# Mutations in a minibinder against an RNA 2',3'-cyclic phosphodiesterase

The binder covered a surface of strands and loops on the RNA 2',3'-cyclic phosphodiesterase of an unclassified Pseudonocardia, where arginines lay among aromatic, aliphatic and small polar side chains. The 67-residue minibinder met it mainly through helices 2 and 3.

Target sequence: MRLFVALLPSVATIRALDAAVAPVRVTRPELRWVAPERWHVTLAFLGEVPDDRRDDLAGQLGTAARGGAPLRLVVDGAGRFGDRILWAGVGGDGERLHGLAAVLAAGVARARIPLEHKEFRPHLTLAAARPPASVRDAVEELDPLLRNGPEETFTWMGLVWSRLGKGPGGTPRYETVATWRLGDAD

Starting binder sequence: RDRPYDFDFSNGRGLRQVERYLDPDAVDFVEMFLRDIRRESRSPREYADDAYDFASDFVESYLRDYR

All structures and effects on binding were computed rather than measured, and may be mistaken. Each mutant was made from, and compared with, the working design, meaning the best design up to that point.

## Y21K/F33L

Y21K/F33L was predicted to diminish binding greatly. In helix 2, binder Phe33 had rested against target Arg32, Ala128, Ala129 and Arg130, whereas leucine reached only the arginines. Binder Ile37 and Phe54 also lost their packing against Arg130. Position 21 offered little contact before or after, so loosening around the missing ring was a plausible cause.

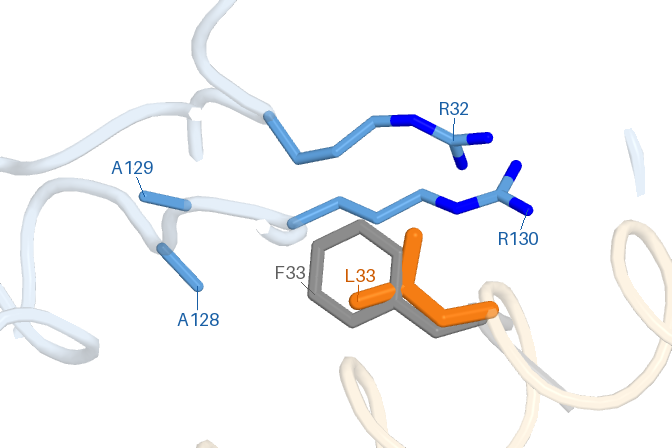
F33L is shown with target Arg32, Ala128, Ala129 and Arg130, with the old side chain gray, the new one orange and target residues blue. Throughout, dashed lines are the polar contacts of just the one model drawn; the text follows the consensus of the predictions, so the two can differ.

## E19Q/F33L

Predicted affinity decreased with E19Q/F33L. Binder Leu33 again fell short of the target alanines, and the neutral Gln19 in helix 1 gave up the glutamate's salt bridge to target Arg2. Either loss could have contributed.

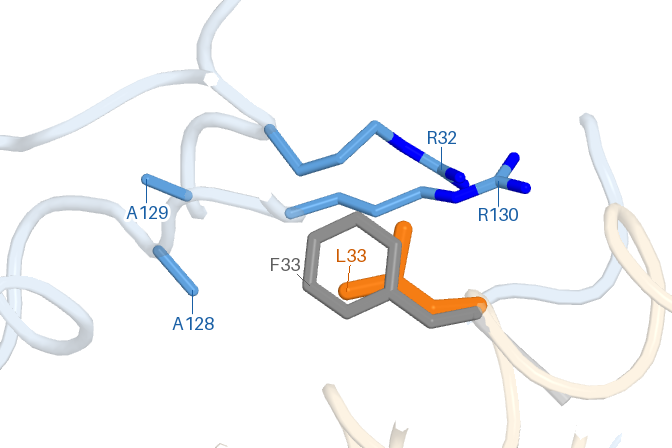
F33L appears beside target Arg32, Ala128, Ala129 and Arg130.

## A26F/R67Y

A26F/R67Y left predicted binding about the same and was not adopted. In helix 2, binder Ala26 had only grazed target Ile85, while phenylalanine lay against Phe81, Ile85 and Thr125. The binder's terminal Tyr67 found no lasting partner. Hydrogen bonds to target His123 and the Asp83 backbone disappeared elsewhere, perhaps offsetting the added packing.

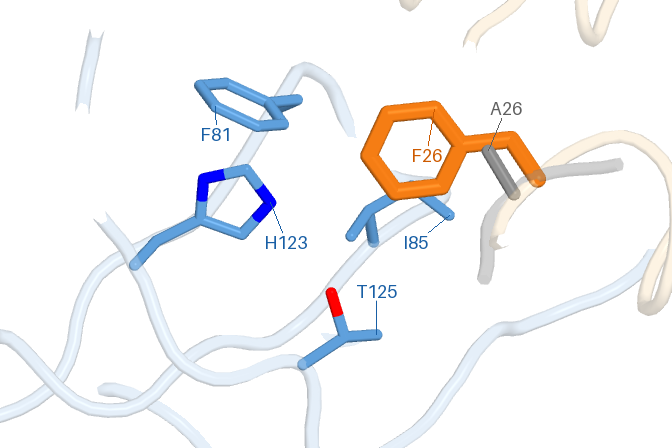
A26F is drawn with target Phe81, Ile85, His123 and Thr125.

## D28W/D57F

The modelled interaction got weaker with D28W/D57F. Binder Asp28, in helix 2, had formed a salt bridge with target Arg2 and hydrogen bonds with Ser162 and Tyr174. Tryptophan offered only packing, against target Val34, Thr171 and Pro172. In helix 3, binder Phe57 settled against target Arg84 and Pro131. The added bulk apparently failed to compensate for the lost polar bonds.

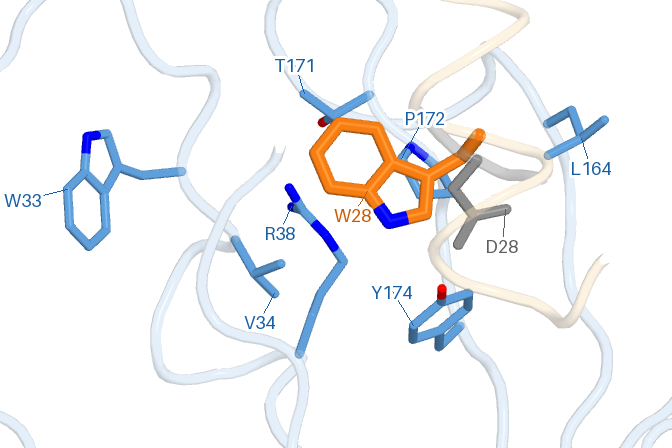
D28W is shown among target residues including Val34, Thr171, Pro172 and Tyr174.

## D36E/D65H

D36E/D65H was expected to enhance affinity and became the working design. In helix 2, the longer binder Glu36 kept the salt bridge to target Arg32 and added one to Arg130. In helix 3, binder His65 stayed against target Phe81 and exchanged hydrogen bonds with Gly82 and Arg121 for contact with Trp87. Neither mutation could be credited alone.

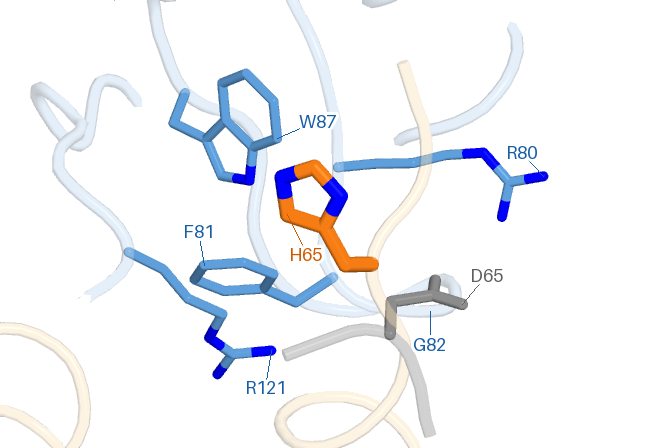
D65H appears with target Arg80, Phe81, Gly82, Trp87 and Arg121.

## D25T/H65D

With D25T/H65D, predicted affinity increased. Near the start of helix 2, binder Thr25 still lay against target Thr125, but hydrogen-bonded to His40 instead of that threonine. Restoring binder Asp65 recovered the bonds to target Gly82 and Arg121, so the histidine appeared dispensable. The working design now carried D25T/D36E.

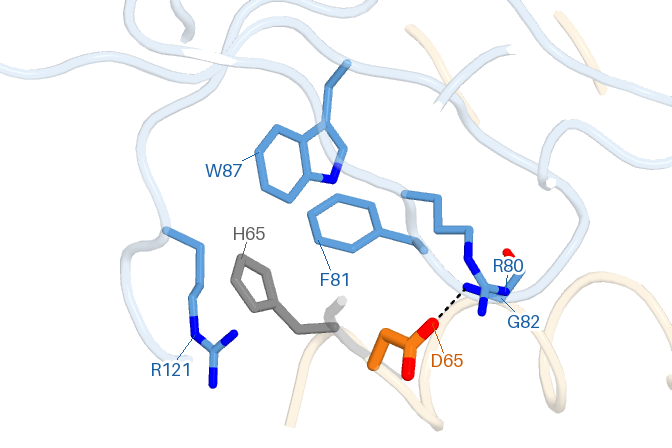
H65D is drawn beside target Arg80, Phe81, Gly82, Trp87 and Arg121.

## D23E/R35L

Predicted binding was much weaker for D23E/R35L. Binder Asp23, in the loop before helix 2, had hydrogen-bonded to target His123. Glutamate kept the charge but lost the bond, suggesting that length mattered there. Binder Leu35 also gave up the arginine's packing and hydrogen bond with target Gly170.

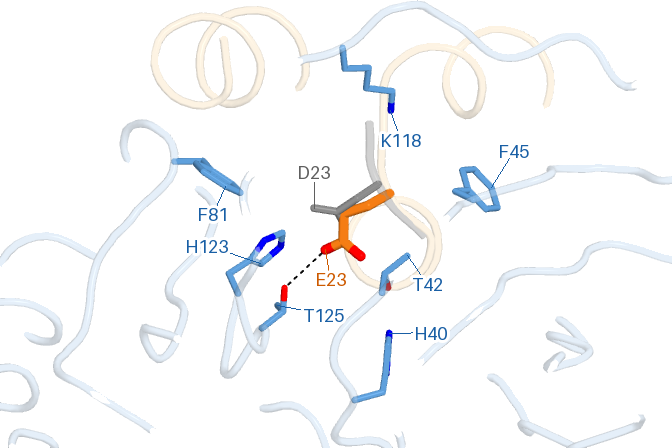
D23E is shown near target residues including Thr42, Phe45, Lys118 and His123.

## E31D/E36D

E31D/E36D made little difference to predicted affinity, and the working design was retained. In helix 2, either acid at binder position 31 rested against target Leu164. Binder Asp36 kept the salt bridge to target Arg32 but not to Arg130, which suggested that the latter was worth little, unless E31D masked its loss.

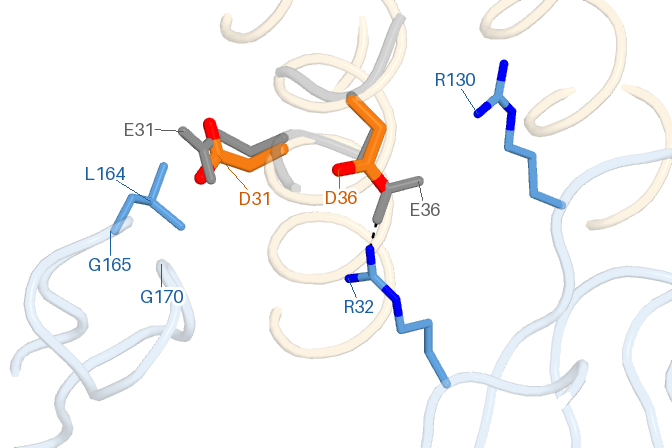
E31D/E36D appears with target Arg32, Arg130, Leu164, Gly165 and Gly170.

## P24D/E31D

P24D/E31D was predicted to boost binding, and both mutations were carried forward. At the start of helix 2, binder Asp24 preserved the proline's packing against target Phe4, Thr42 and Phe45. It lost a backbone hydrogen bond to target Arg2 but gained bonds to His40 and Thr42. Binder Asp31 simply remained against target Leu164, making position 24 the likelier, though unproven, source of the gain.

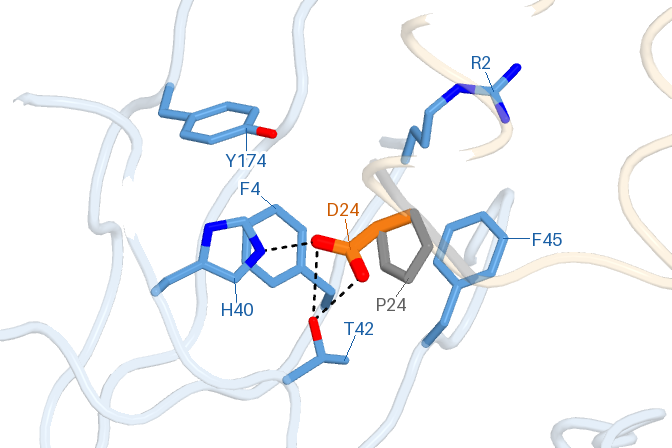
P24D is drawn among target residues including Phe4, His40, Thr42 and Phe45.

## D24G/Y62L

D24G/Y62L was expected to reduce affinity. Lacking a side chain, binder Gly24 lost the bonds to target His40 and Thr42 and only brushed Phe45. Glycine also tends to destabilize helices. In helix 3, binder Leu62 maintained contact with target Phe81 and Ile85 and added Arg84, so the glycine seemed more likely responsible.

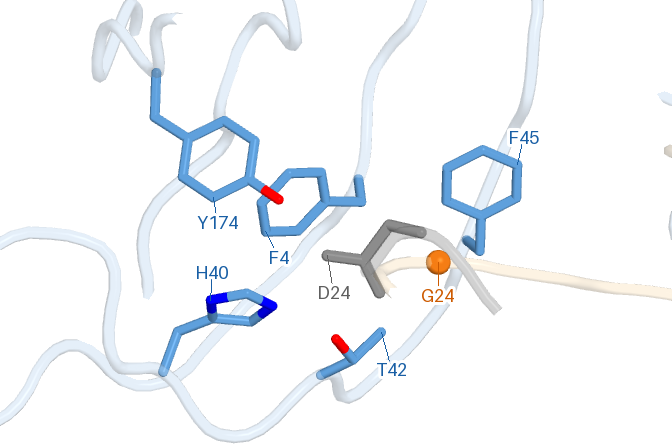
D24G is shown with target Phe4, His40, Thr42, Phe45 and Tyr174.

## L22F/E36Q

For L22F/E36Q, the modelled interaction got weaker. Binder Gln36 matched glutamate in length but, being neutral, lost the salt bridges to target Arg32 and Arg130. At binder loop position 22, the backbone hydrogen bond merely moved from target His117 to Lys118. Since aspartate had been tolerated at position 36, charge probably mattered more there than reach.

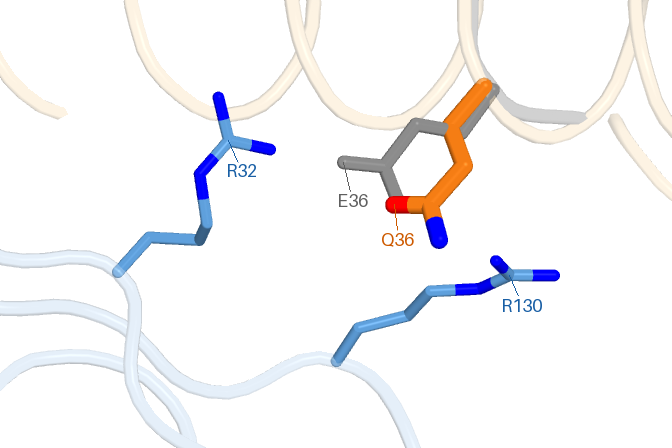
E36Q appears beside target Arg32 and Arg130.

## L22D/R67P

Predicted affinity decreased sharply with L22D/R67P. Binder Asp22 lost the backbone hydrogen bond to target His117, and nearby binder Asp23 and Thr25 lost their bonds to target His123 and His40. Position 67 remained marginal to the interface. The extra acid may have unsettled an already acidic stretch of the binder.

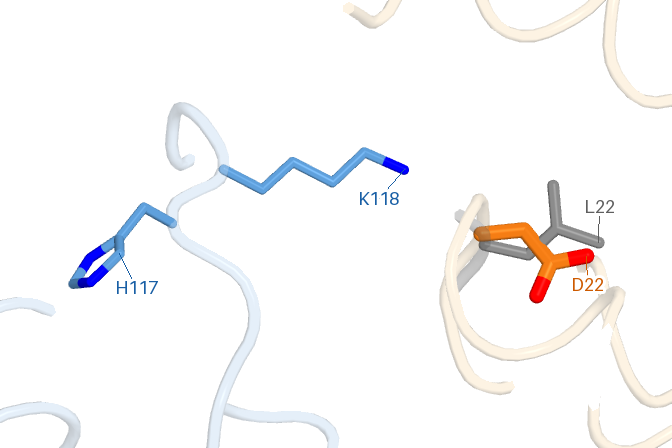
L22D is drawn with target His117 and Lys118.

## F33Y/F54Y

F33Y/F54Y was predicted to diminish binding. Binder Tyr33 traded packing against target Ala128 for a hydrogen bond to its backbone, while binder Tyr54, in helix 3, stayed against target Arg130 and Pro131. Burying hydroxyl groups can be costly, but the contacts did not clearly explain the decline.

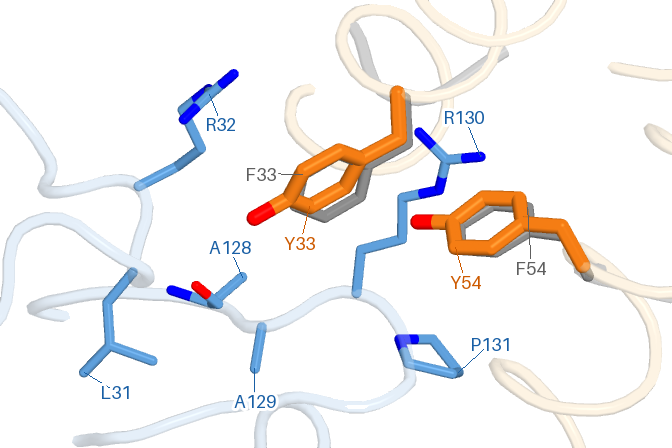
F33Y/F54Y is shown with target Leu31, Arg32 and Ala128 through Pro131.

## L22R/V27D

The modelled interaction got far weaker with L22R/V27D. In helix 2, binder Asp27 gained a salt bridge to target Arg2 but surrendered the valine's contact with Phe45. Binder Arg22 bonded through its backbone to target Lys118 instead of His117, and binder Thr25 lost its bond to target His40. Placing charges at two hydrophobic positions apparently cost more than the bridge returned.

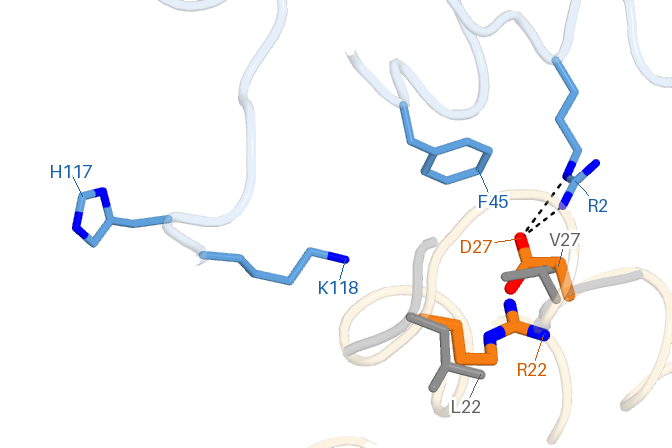
L22R/V27D appears with target Arg2, Phe45, His117 and Lys118.

## D31R/E40S

Predicted binding was weaker for D31R/E40S. Binder Arg31 still touched target Leu164 but brought a positive charge near Arg2. Farther along helix 2, binder Ser40 lost the glutamate's salt bridge to target Arg130. Both mutations plausibly worsened the charge match with this basic surface.

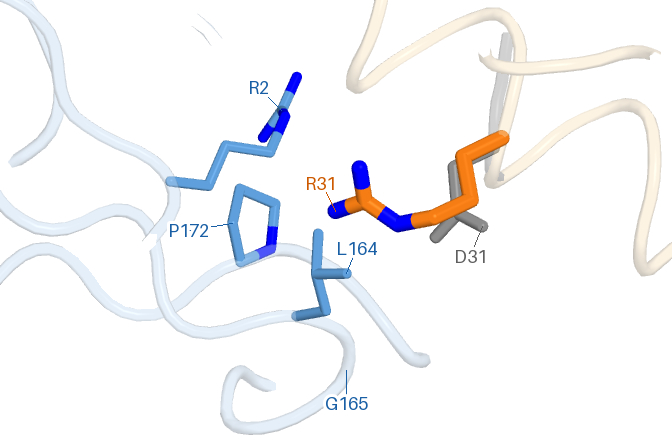
D31R is drawn beside target Arg2, Leu164, Gly165 and Pro172.

## P24D/D25T/E31D/D36E and what the target favored

The best design overall carried P24D/D25T/E31D/D36E, and its predicted binding was much stronger than that of the starting binder, with a confidently modelled interface.

Final binder sequence: RDRPYDFDFSNGRGLRQVERYLDDTAVDFVDMFLREIRRESRSPREYADDAYDFASDFVESYLRDYR

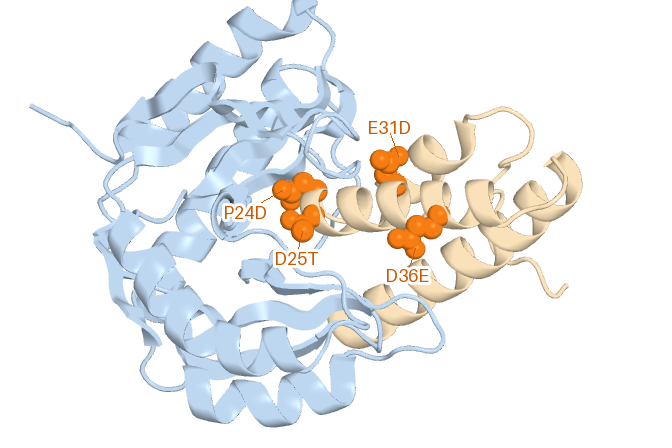
The whole final complex is shown with the target pale blue, the binder pale orange and side chains that differ from the start as orange spheres.

The predictions favored short polar side chains around the start of binder helix 2. Asp23 bonded to target His123, Asp24 to target His40 and Thr42, Thr25 to target His40, and Asp28 to target Ser162 and Tyr174. They also favored acids facing the target's arginines, with binder Glu19 opposite Arg2, either acid at position 36 opposite Arg32, and Glu40 opposite Arg130.

Hydrophobic packing completed the interface. Binder Val27 met target Phe45, while binder Phe29, Phe33 and Phe54 covered the target from Ala127 to Pro131. Binder Phe58, Tyr62 and Tyr66 lay over the region around target Phe81 and Ile85.

Because mutations came in pairs, preferences at single positions remained inferences. Within that limit, the predictions argued against neutralizing the binder's interface acids, lengthening Asp23, charging positions 22 and 27, replacing Phe33 with leucine or tyrosine, or putting a positive charge near target Arg2.